Client: The target is a DUF1857 family protein from Undibacterium: MKFEHLVAINDLSNPAIPVISRAELWRGLVLRAEMPKLFIPYLDDALIEDRTEVSMQRRLRYGELVVTDTVTLTHQQHVHYDVPAQGEIPPSTMRMTIEEPQPLALFVRFVYDDHLPDSDDAEQKMMNDYRRSAYQAADVDTVSQIRQLAESGQLDGHFNG

The starting design is a 70-residue minibinder: MKISRLEVLRRAIERVEEVMERHGNDDPRDEAHFFAFVFDLMRASAKFDSEEEAQAWLRRVEAEVERRLR

Computed backbone of the complex, before any changes:
């Protein structure tokens, strides 16, 4: 199943909501990759390996489950997460892309791909609907967290320390 | 007798809600994250060949949620 979810960052029609810049949004998306425990409350540990300007390998622990992935960064455009097949874990990807159809009208498009064909099986369709709903709620929370960090001044250059 | 993955998923969702209720947690953000966690674990899970295997997996889910709510 492959699905996507578009989440608005700014609401330019509401002057009571502070506007987040594209640069602030980008720093937030990179921070999610570098410090995922700020965004995923059930994540126990994260170790970043082989970091370059455009990529990192991560080792993530969820209780007894350990997952490795490769994250690639395309500056102020997207963050791509690639989970390879490993043990019993099947391959999957997730991409967060910044879209800006008008200045400061910022959105993030979340694209999830498990590399499996769509199914006409009723059980599989229902399972996919539950998964989509859960991930969509998590996407909204990701954006909410980025907004909180930006509004508290934590996205103005403190990524590494 | 084999148990449907969808049926185990439905039970896991109910188990998460039950654990959250016992801890007085009604935060929909926490609920969404625990549901995403259940799906991640399900992706890593083998088929369920018996009710006993399904219950063992469900107890694992419950234990991980309990541990995170303490």
């Amino acid at each position: 199943m492959k699905f996507e979810h578009l989440v608005a960052i700014n609401d330019l029609s509401n002057p009571a909501i502070p506007v987040i810049s594209r640069a602030e949004l980008w720093r937030g998306l990179v921070l999610r990759a570098e410090m995922p425990k700020l965004f995923i409350p059930y994540l126990d540990d994260a170790l970043i390996e082989d970091r370059t300007e455009v990529s990192m390998q991560r080792r993530l622990r969820y209780g007894e489950l350990v997952v490795t992935d490769t994250v690639t960064l395309t500056h102020q455009q997207h963050v791509h997460y690639d989970v390879p097949a490993q043990g019993e874990i099947p391959p999957s990807t997730m991409r967060m892309t910044i879209e800006e159809p008008q200045p400061l009208a910022l959105f993030v498009r979340f694209v999830y791909d498990d590399h499996l064909p769509d199914s006409d099986d009723a059980e599989q369709k229902m399972m996919n609907d539950y998964r989509r709903s859960a991930y969509q709620a998590a996407d909204v929370d990701t954006v909410s967290q980025i907004r909180q960090l930006a509004e508290s001044g934590q996205l103005d250059g403190h990524f590494n320390g | 007798m084999k148990i449907s993955r969808l049926e185990v998923l439905r039970r896991a969702i109910e188990r998460v809600e039950e654990v959250m209720e016992r801890h007085g947690n009604d935060d929909p953000r926490d609920e969404a994250h625990f549901f995403a966690f259940v799906f991640d674990l399900m992706r890593a899970s083998a088929k369920f060949d018996s009710e006993e295997e399904a219950q063992a997996w469900l107890r694992r889910v419950e234990a991980e949620v309990e541990r995170r709510l303490r």

Where do they meet?

Consultant: The structures and binding effects here are all computed, not measured. The binder's first helix lies against target E123, M126, M127 and Y130. Its second runs past target R131, Y135 and D141 and reaches P41, Y42 and L65, while its third pairs arginines with target D44. Each trial mutates the best design so far, which we call the template.

Client: What's the likely effect of R43H with A44L, both in the second helix?

Consultant: Likely no real change in binding. H43 keeps the hydrogen bond to target S92 and removes a positive charge beside target R131. L44 extends the alanine's contact with target L65 to Y62 and V67. However, binder L6 loses part of its hold, which may offset any benefit.

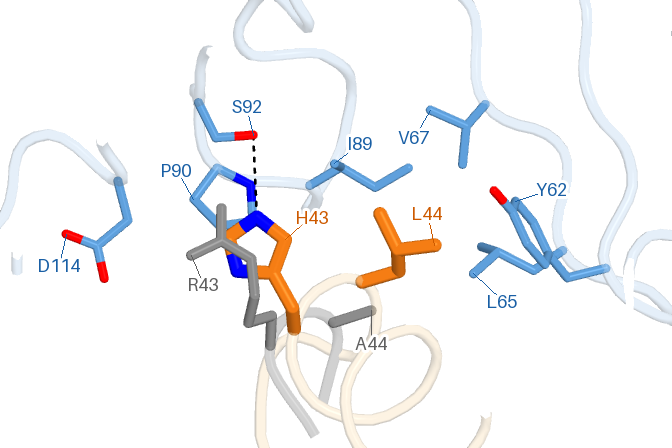
R43H and A44L near target Y62, L65, V67 and S92, with old side chains gray, new ones orange and target residues blue. Here and below, any dashes link polar atoms that lie close in one sampled model; the text goes by what most predictions agree on, which may be fewer bonds.

Client: Is the version with L6A and A32N a better binder than the template?

Consultant: No, it's predicted to be poorer. In the first helix, L6 rests against target E123, M126, M127 and Y130; in the second, A32 touches target A137. The variant has no reliable modelled placement. Shrinking the leucine plausibly costs nonpolar contact, but the asparagine could also be responsible.

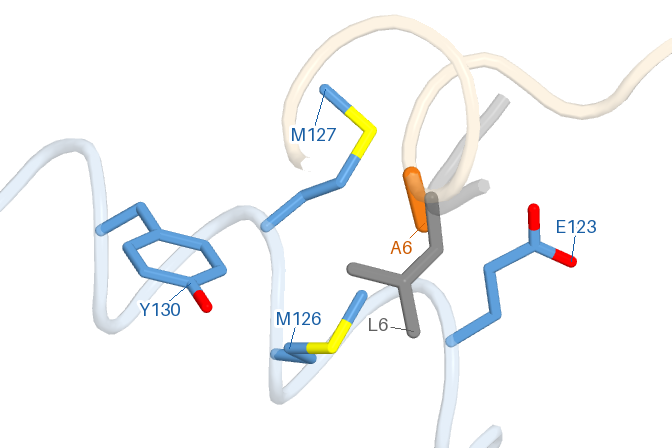
L6A beside target E123, M126, M127 and Y130.

Client: What is the predicted binding consequence of L6I?

Consultant: None. Isoleucine touches target E123 and Q124, giving up the leucine's contacts with M126, M127 and Y130 and its backbone hydrogen bond to E123. Binder A46 picks up target E88 while a few other contacts fade. These shifts don't explain why the result holds level.

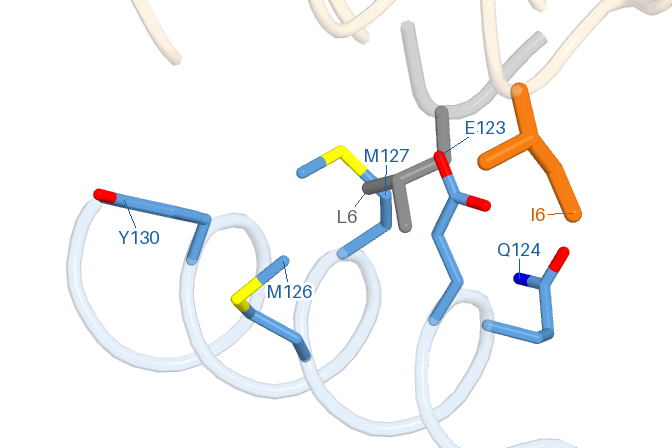
L6I with target E123, Q124, M126, M127 and Y130.

Client: Does R43Y make the binder stickier?

Consultant: No, it's predicted to be about equally sticky. Tyrosine lies against target R131, where arginine put like charges together, but loses the hydrogen bond to target S92. As with histidine, removing the positive charge brings no evident gain.

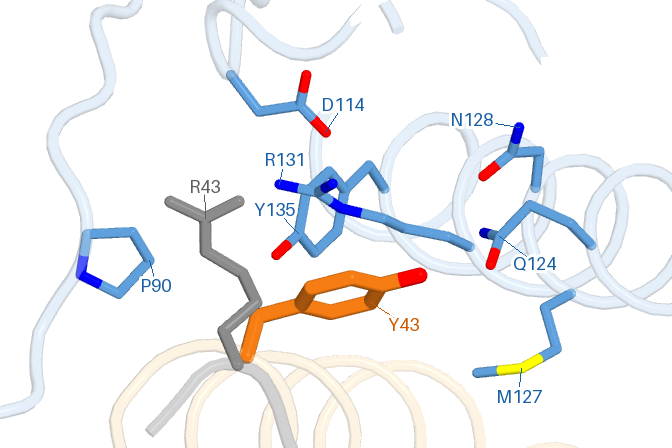
R43Y near target P90, R131 and Y135.

Client: Is the R10K variant stronger or weaker than the template?

Consultant: Neither, it's predicted to be on par. R10, in the first helix, only grazes target M126 and Y130. Lysine meets target M127 and forms a salt bridge with E123, but binder L6 loses several contacts, so the changes may cancel.

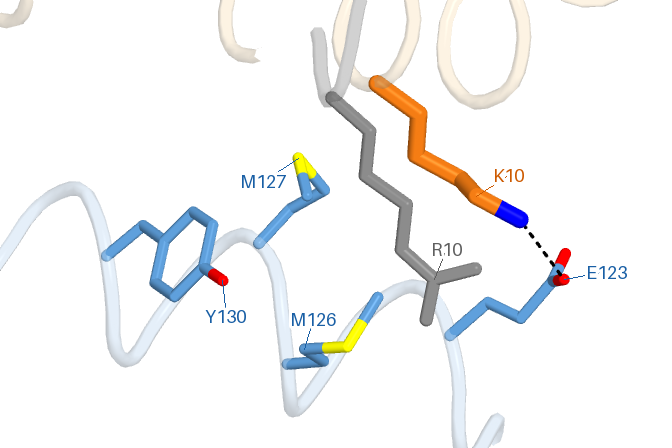
R10K beside target E123, M126, M127 and Y130.

Client: What's the likely effect of A36Y?

Consultant: Likely a loss in binding. A36 sits in the second helix with its methyl group against target Y135. With tyrosine there, the binder finds no convincing position, suggesting that the ring is too bulky for this spot. The starting design remains the template.

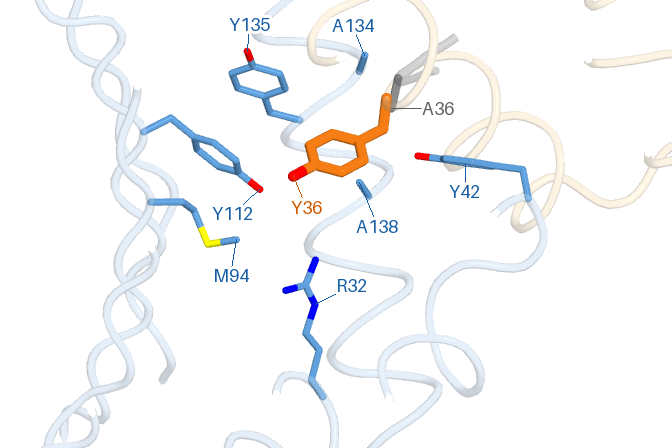
A36Y among target Y42, A134, Y135 and A138.

Client: Is the version with S4R and R43D a better binder?

Consultant: Yes, it's predicted to be far better, and it becomes the template. D43 forms a salt bridge with target R131, turning repulsion into attraction. In the loop before the first helix, S4 hardly reaches target E123, and R4 has no lasting contact. The binder also shifts: its F35 meets target Y130 and its F39 gains M127 and Y135, while its L6 loosens. The salt bridge is the most plausible cause, though neither mutation is tested alone.

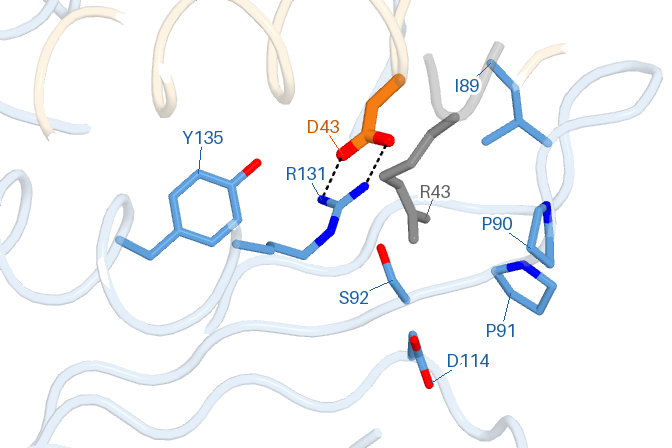
R43D near target P90, S92 and R131.

Client: What does R10E do to predicted binding?

Consultant: Improvement. In the shifted template, R10 has a salt bridge to target E123. Glutamate instead lies against target Y130 and hydrogen-bonds to it. The binder moves again, bringing its R4, R5 and L6 against target E123, M127 and M126, respectively, while the second helix sheds some contacts. A better seated first helix may outweigh the lost bridge. E10 is carried forward.

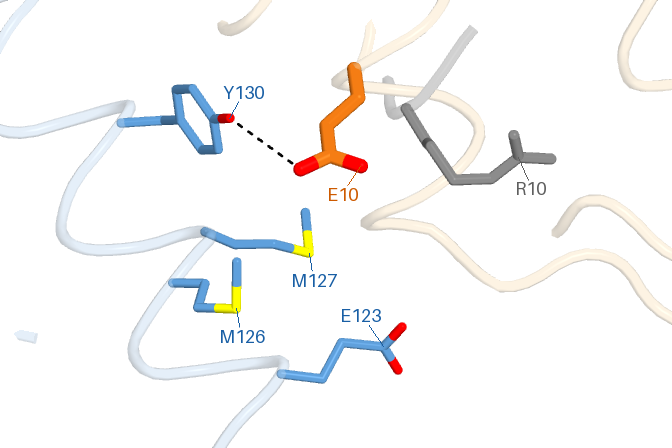
R10E with target E123, M126, M127 and Y130.

Client: Do A32M and A44N together make it stickier?

Consultant: No, it's expected to be less sticky. M32 reaches beyond target A137 to A138 and D141, and N44 adds target I89 to its L65 contact. Yet binder R5 loses target M127, and binder A36 loses Y135. Methionine may push the helix away, or a polar amide may fit poorly between nonpolar neighbours; the trial can't separate the two.

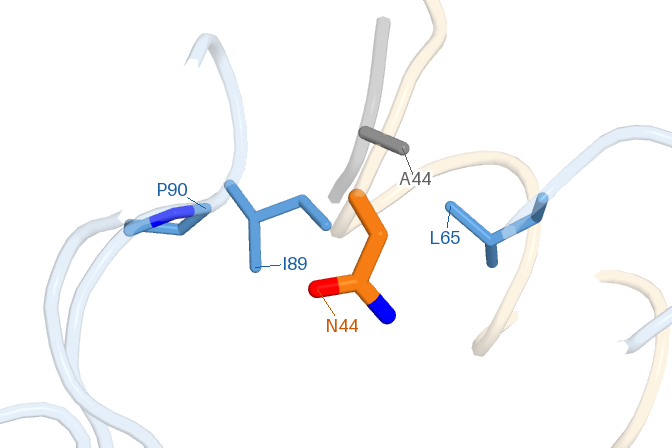
A44N beside target L65, I89 and P90.

Client: Is the R60Y variant stronger or weaker?

Consultant: Neither, by prediction. R60, in the third helix, has no regular partner on the target. Tyrosine touches target E64 and hydrogen-bonds to its backbone, but this peripheral contact seems to add little.

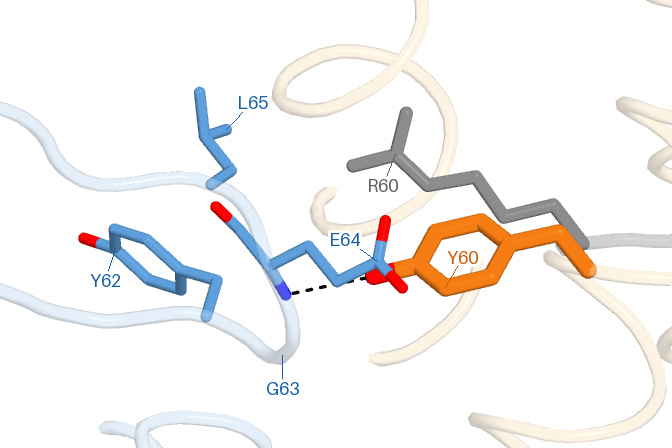
R60Y near target Y62, G63, E64 and L65.

Client: What's the likely effect of F37L?

Consultant: Likely no real change. Both side chains sit against target Y42 and Y62 from the second helix. Binder A36 gains target Y42, while binder A32 leaves A137. A sizeable nonpolar side chain appears sufficient here, with or without a ring.

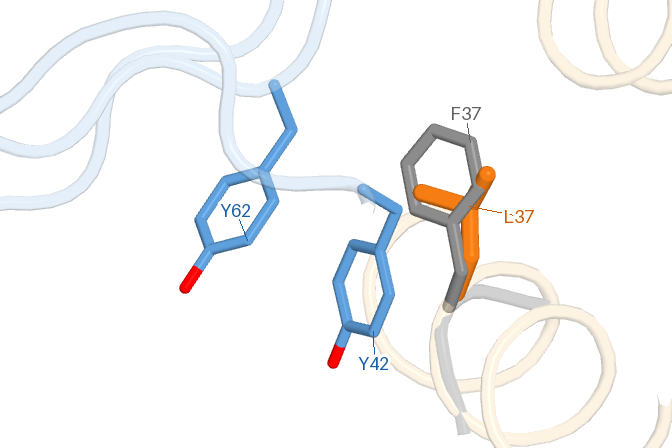
F37L against target Y42 and Y62.

Client: Is the D30L version a better binder than the template?

Consultant: Yes, it's predicted to be better. D30, early in the second helix, makes no consistent contact, whereas leucine settles against target P41. Proline's ring offers a nonpolar surface, so covering it probably extends the interface. L30 joins the template.

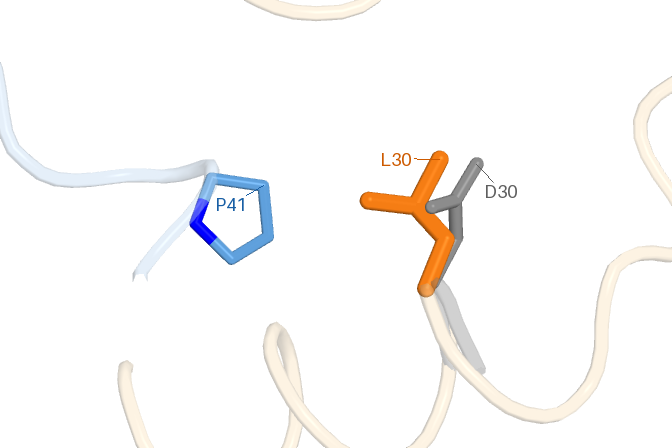
D30L beside target P41.

Client: What is the predicted consequence of H33R with D40Y?

Consultant: Decline. Both are in the second helix. H33 nestles against target P41, Y42 and A138 and hydrogen-bonds to D141. Arginine gains a salt bridge to D141 and a hydrogen bond to the backbone of target F39, but leaves Y42. Y40 trades the aspartate's hydrogen bond to target Y42 for contact with Y62. Binder F34 also loses Y42, and binder A36 loses Y135. Uncovering Y42 may be the cost, though either mutation could drive the result.

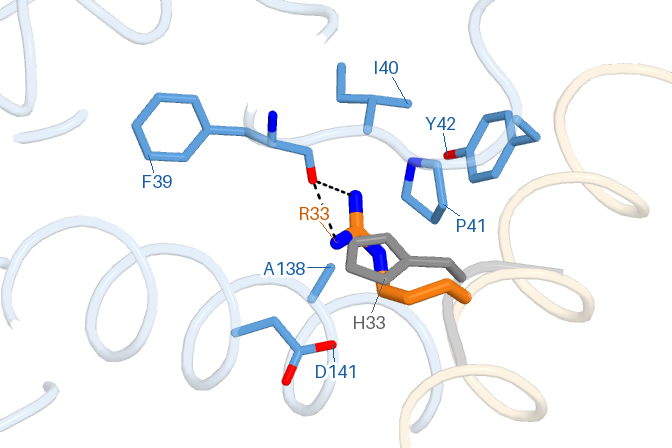
H33R with target F39, P41, Y42, A138 and D141.

Client: Do L6K and R29Y make the binder stickier?

Consultant: No, it's predicted to be far less sticky. K6 forms a salt bridge with target E123 but abandons M126, M127 and Y130, and binder L9 and E10 lose Y130 too. In the second helix, Y29 touches target A137 and gives up the arginine's salt bridge to D141. Binder D40 gains a hydrogen bond to target Y135, but two anchors are disturbed at once, and their shares of the loss are unknown.

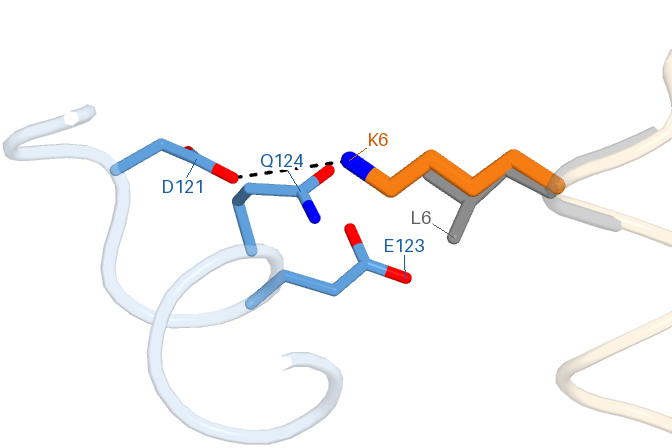
L6K near target D121, E123 and Q124, with the old binder superimposed on the new pose.

Client: Is the A36L variant stronger or weaker?

Consultant: Neither, it's modelled as about on par. Leucine keeps the contact with target Y135 and adds A134, while binder L41 and D43 gain target L65 and P90. There seems to be room for leucine, unlike tyrosine in the earlier template, but filling it brings no clear benefit.

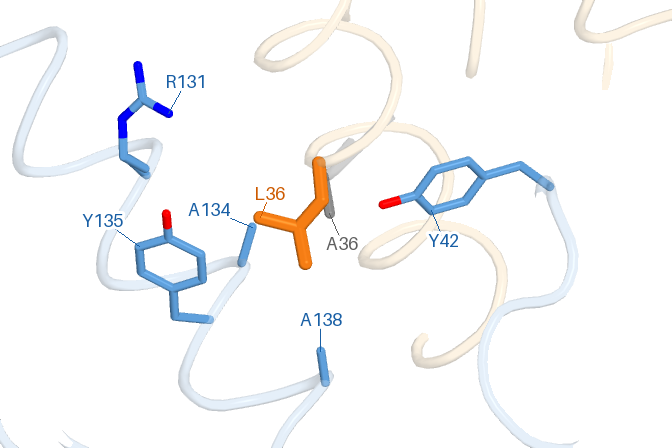
A36L among target Y42, A134, Y135 and A138.

Client: What's the likely effect of H33E?

Consultant: Likely a loss in binding. Glutamate still touches target P41, Y42 and A138, but replaces the hydrogen bond to D141 with a negative charge beside that aspartate. Repulsion and the missing bond are reasonable explanations, and H33 stays.

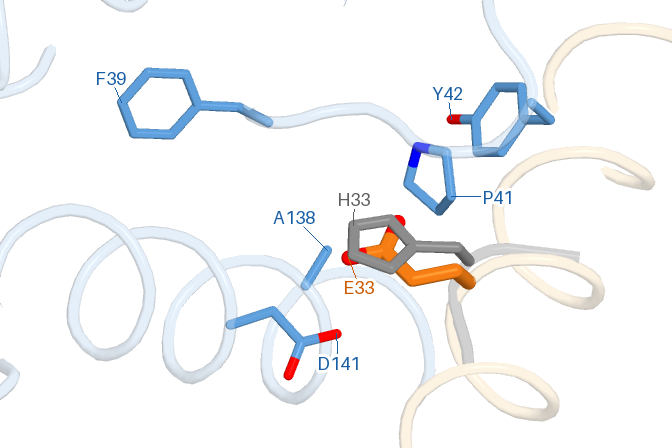
H33E with target P41, Y42, A138 and D141.

Client: Is the version with I13M and D40K a better binder?

Consultant: Yes, it's predicted to be better, and both mutations are kept. M13, in the first helix, lies on target Y130 just as isoleucine does. K40 gives up the hydrogen bond to target Y42 and stretches along Y42, Y62 and L65. Lysine's long hydrocarbon stem may suit that patch, although methionine could contribute as well.

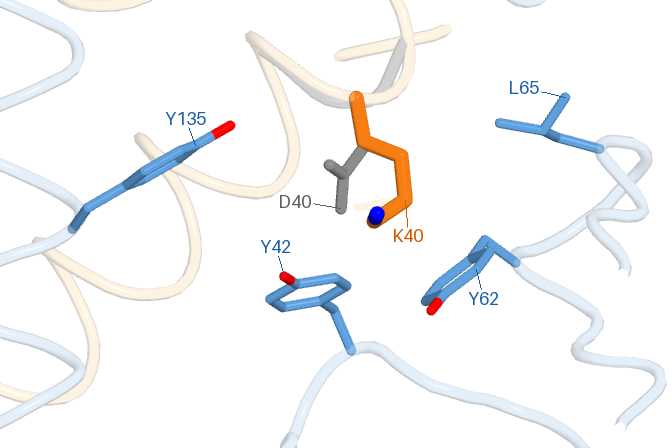
D40K beside target Y42, Y62, L65 and Y135.

Client: Which design is best overall?

Consultant: That last one, carrying S4R, R10E, I13M, D30L, D40K and R43D. It is predicted to bind far better than the start, with a confidently modelled interface. Its sequence is: MKIRRLEVLERAMERVEEVMERHGNDDPRLEAHFFAFVFKLMDASAKFDSEEEAQAWLRRVEAEVERRLR

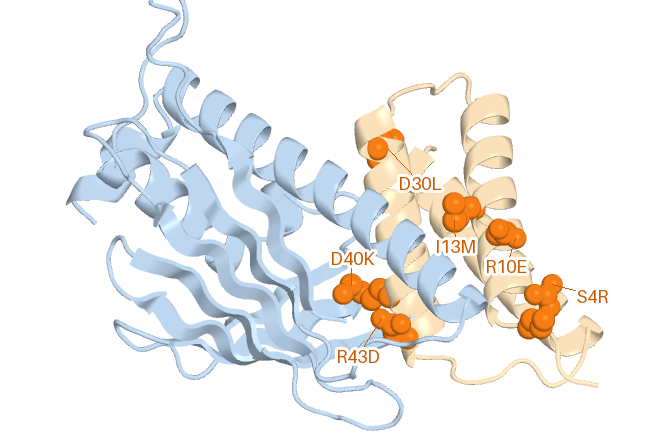
The final complex, with the target pale blue, the binder pale orange and side chains that differ from the start as orange spheres.

Client: So what does this target want from a binder?

Consultant: The predictions favor nonpolar cover on two patches. Over target M126, M127 and Y130, the binder places L6, L9 and M13, with E10 hydrogen-bonding to Y130 and its own F39 alongside. Around target P41, Y42, Y62 and L65, they favor leucine at binder position 30, histidine at 33, phenylalanine or leucine at 37, and possibly lysine's long stem at 40.

They also favor complementary charges around those patches: binder D43 against target R131, R29 against D141, R4 against E123, and R67 and R68 against D44. Of these, only positions 4 and 43 are improved in the trials, and only as a pair.

They disfavor glutamate at binder position 33 and tyrosine at 36, where alanine or leucine fits. Alanine or lysine at 6, asparagine or methionine at 32, arginine at 33, asparagine at 44, and tyrosine at 29 or 40 appear only in losing pairs, so each deserves caution without being individually convicted. A new contact alone is no reason to expect tighter binding, especially if it pulls the binder off the target's tyrosines.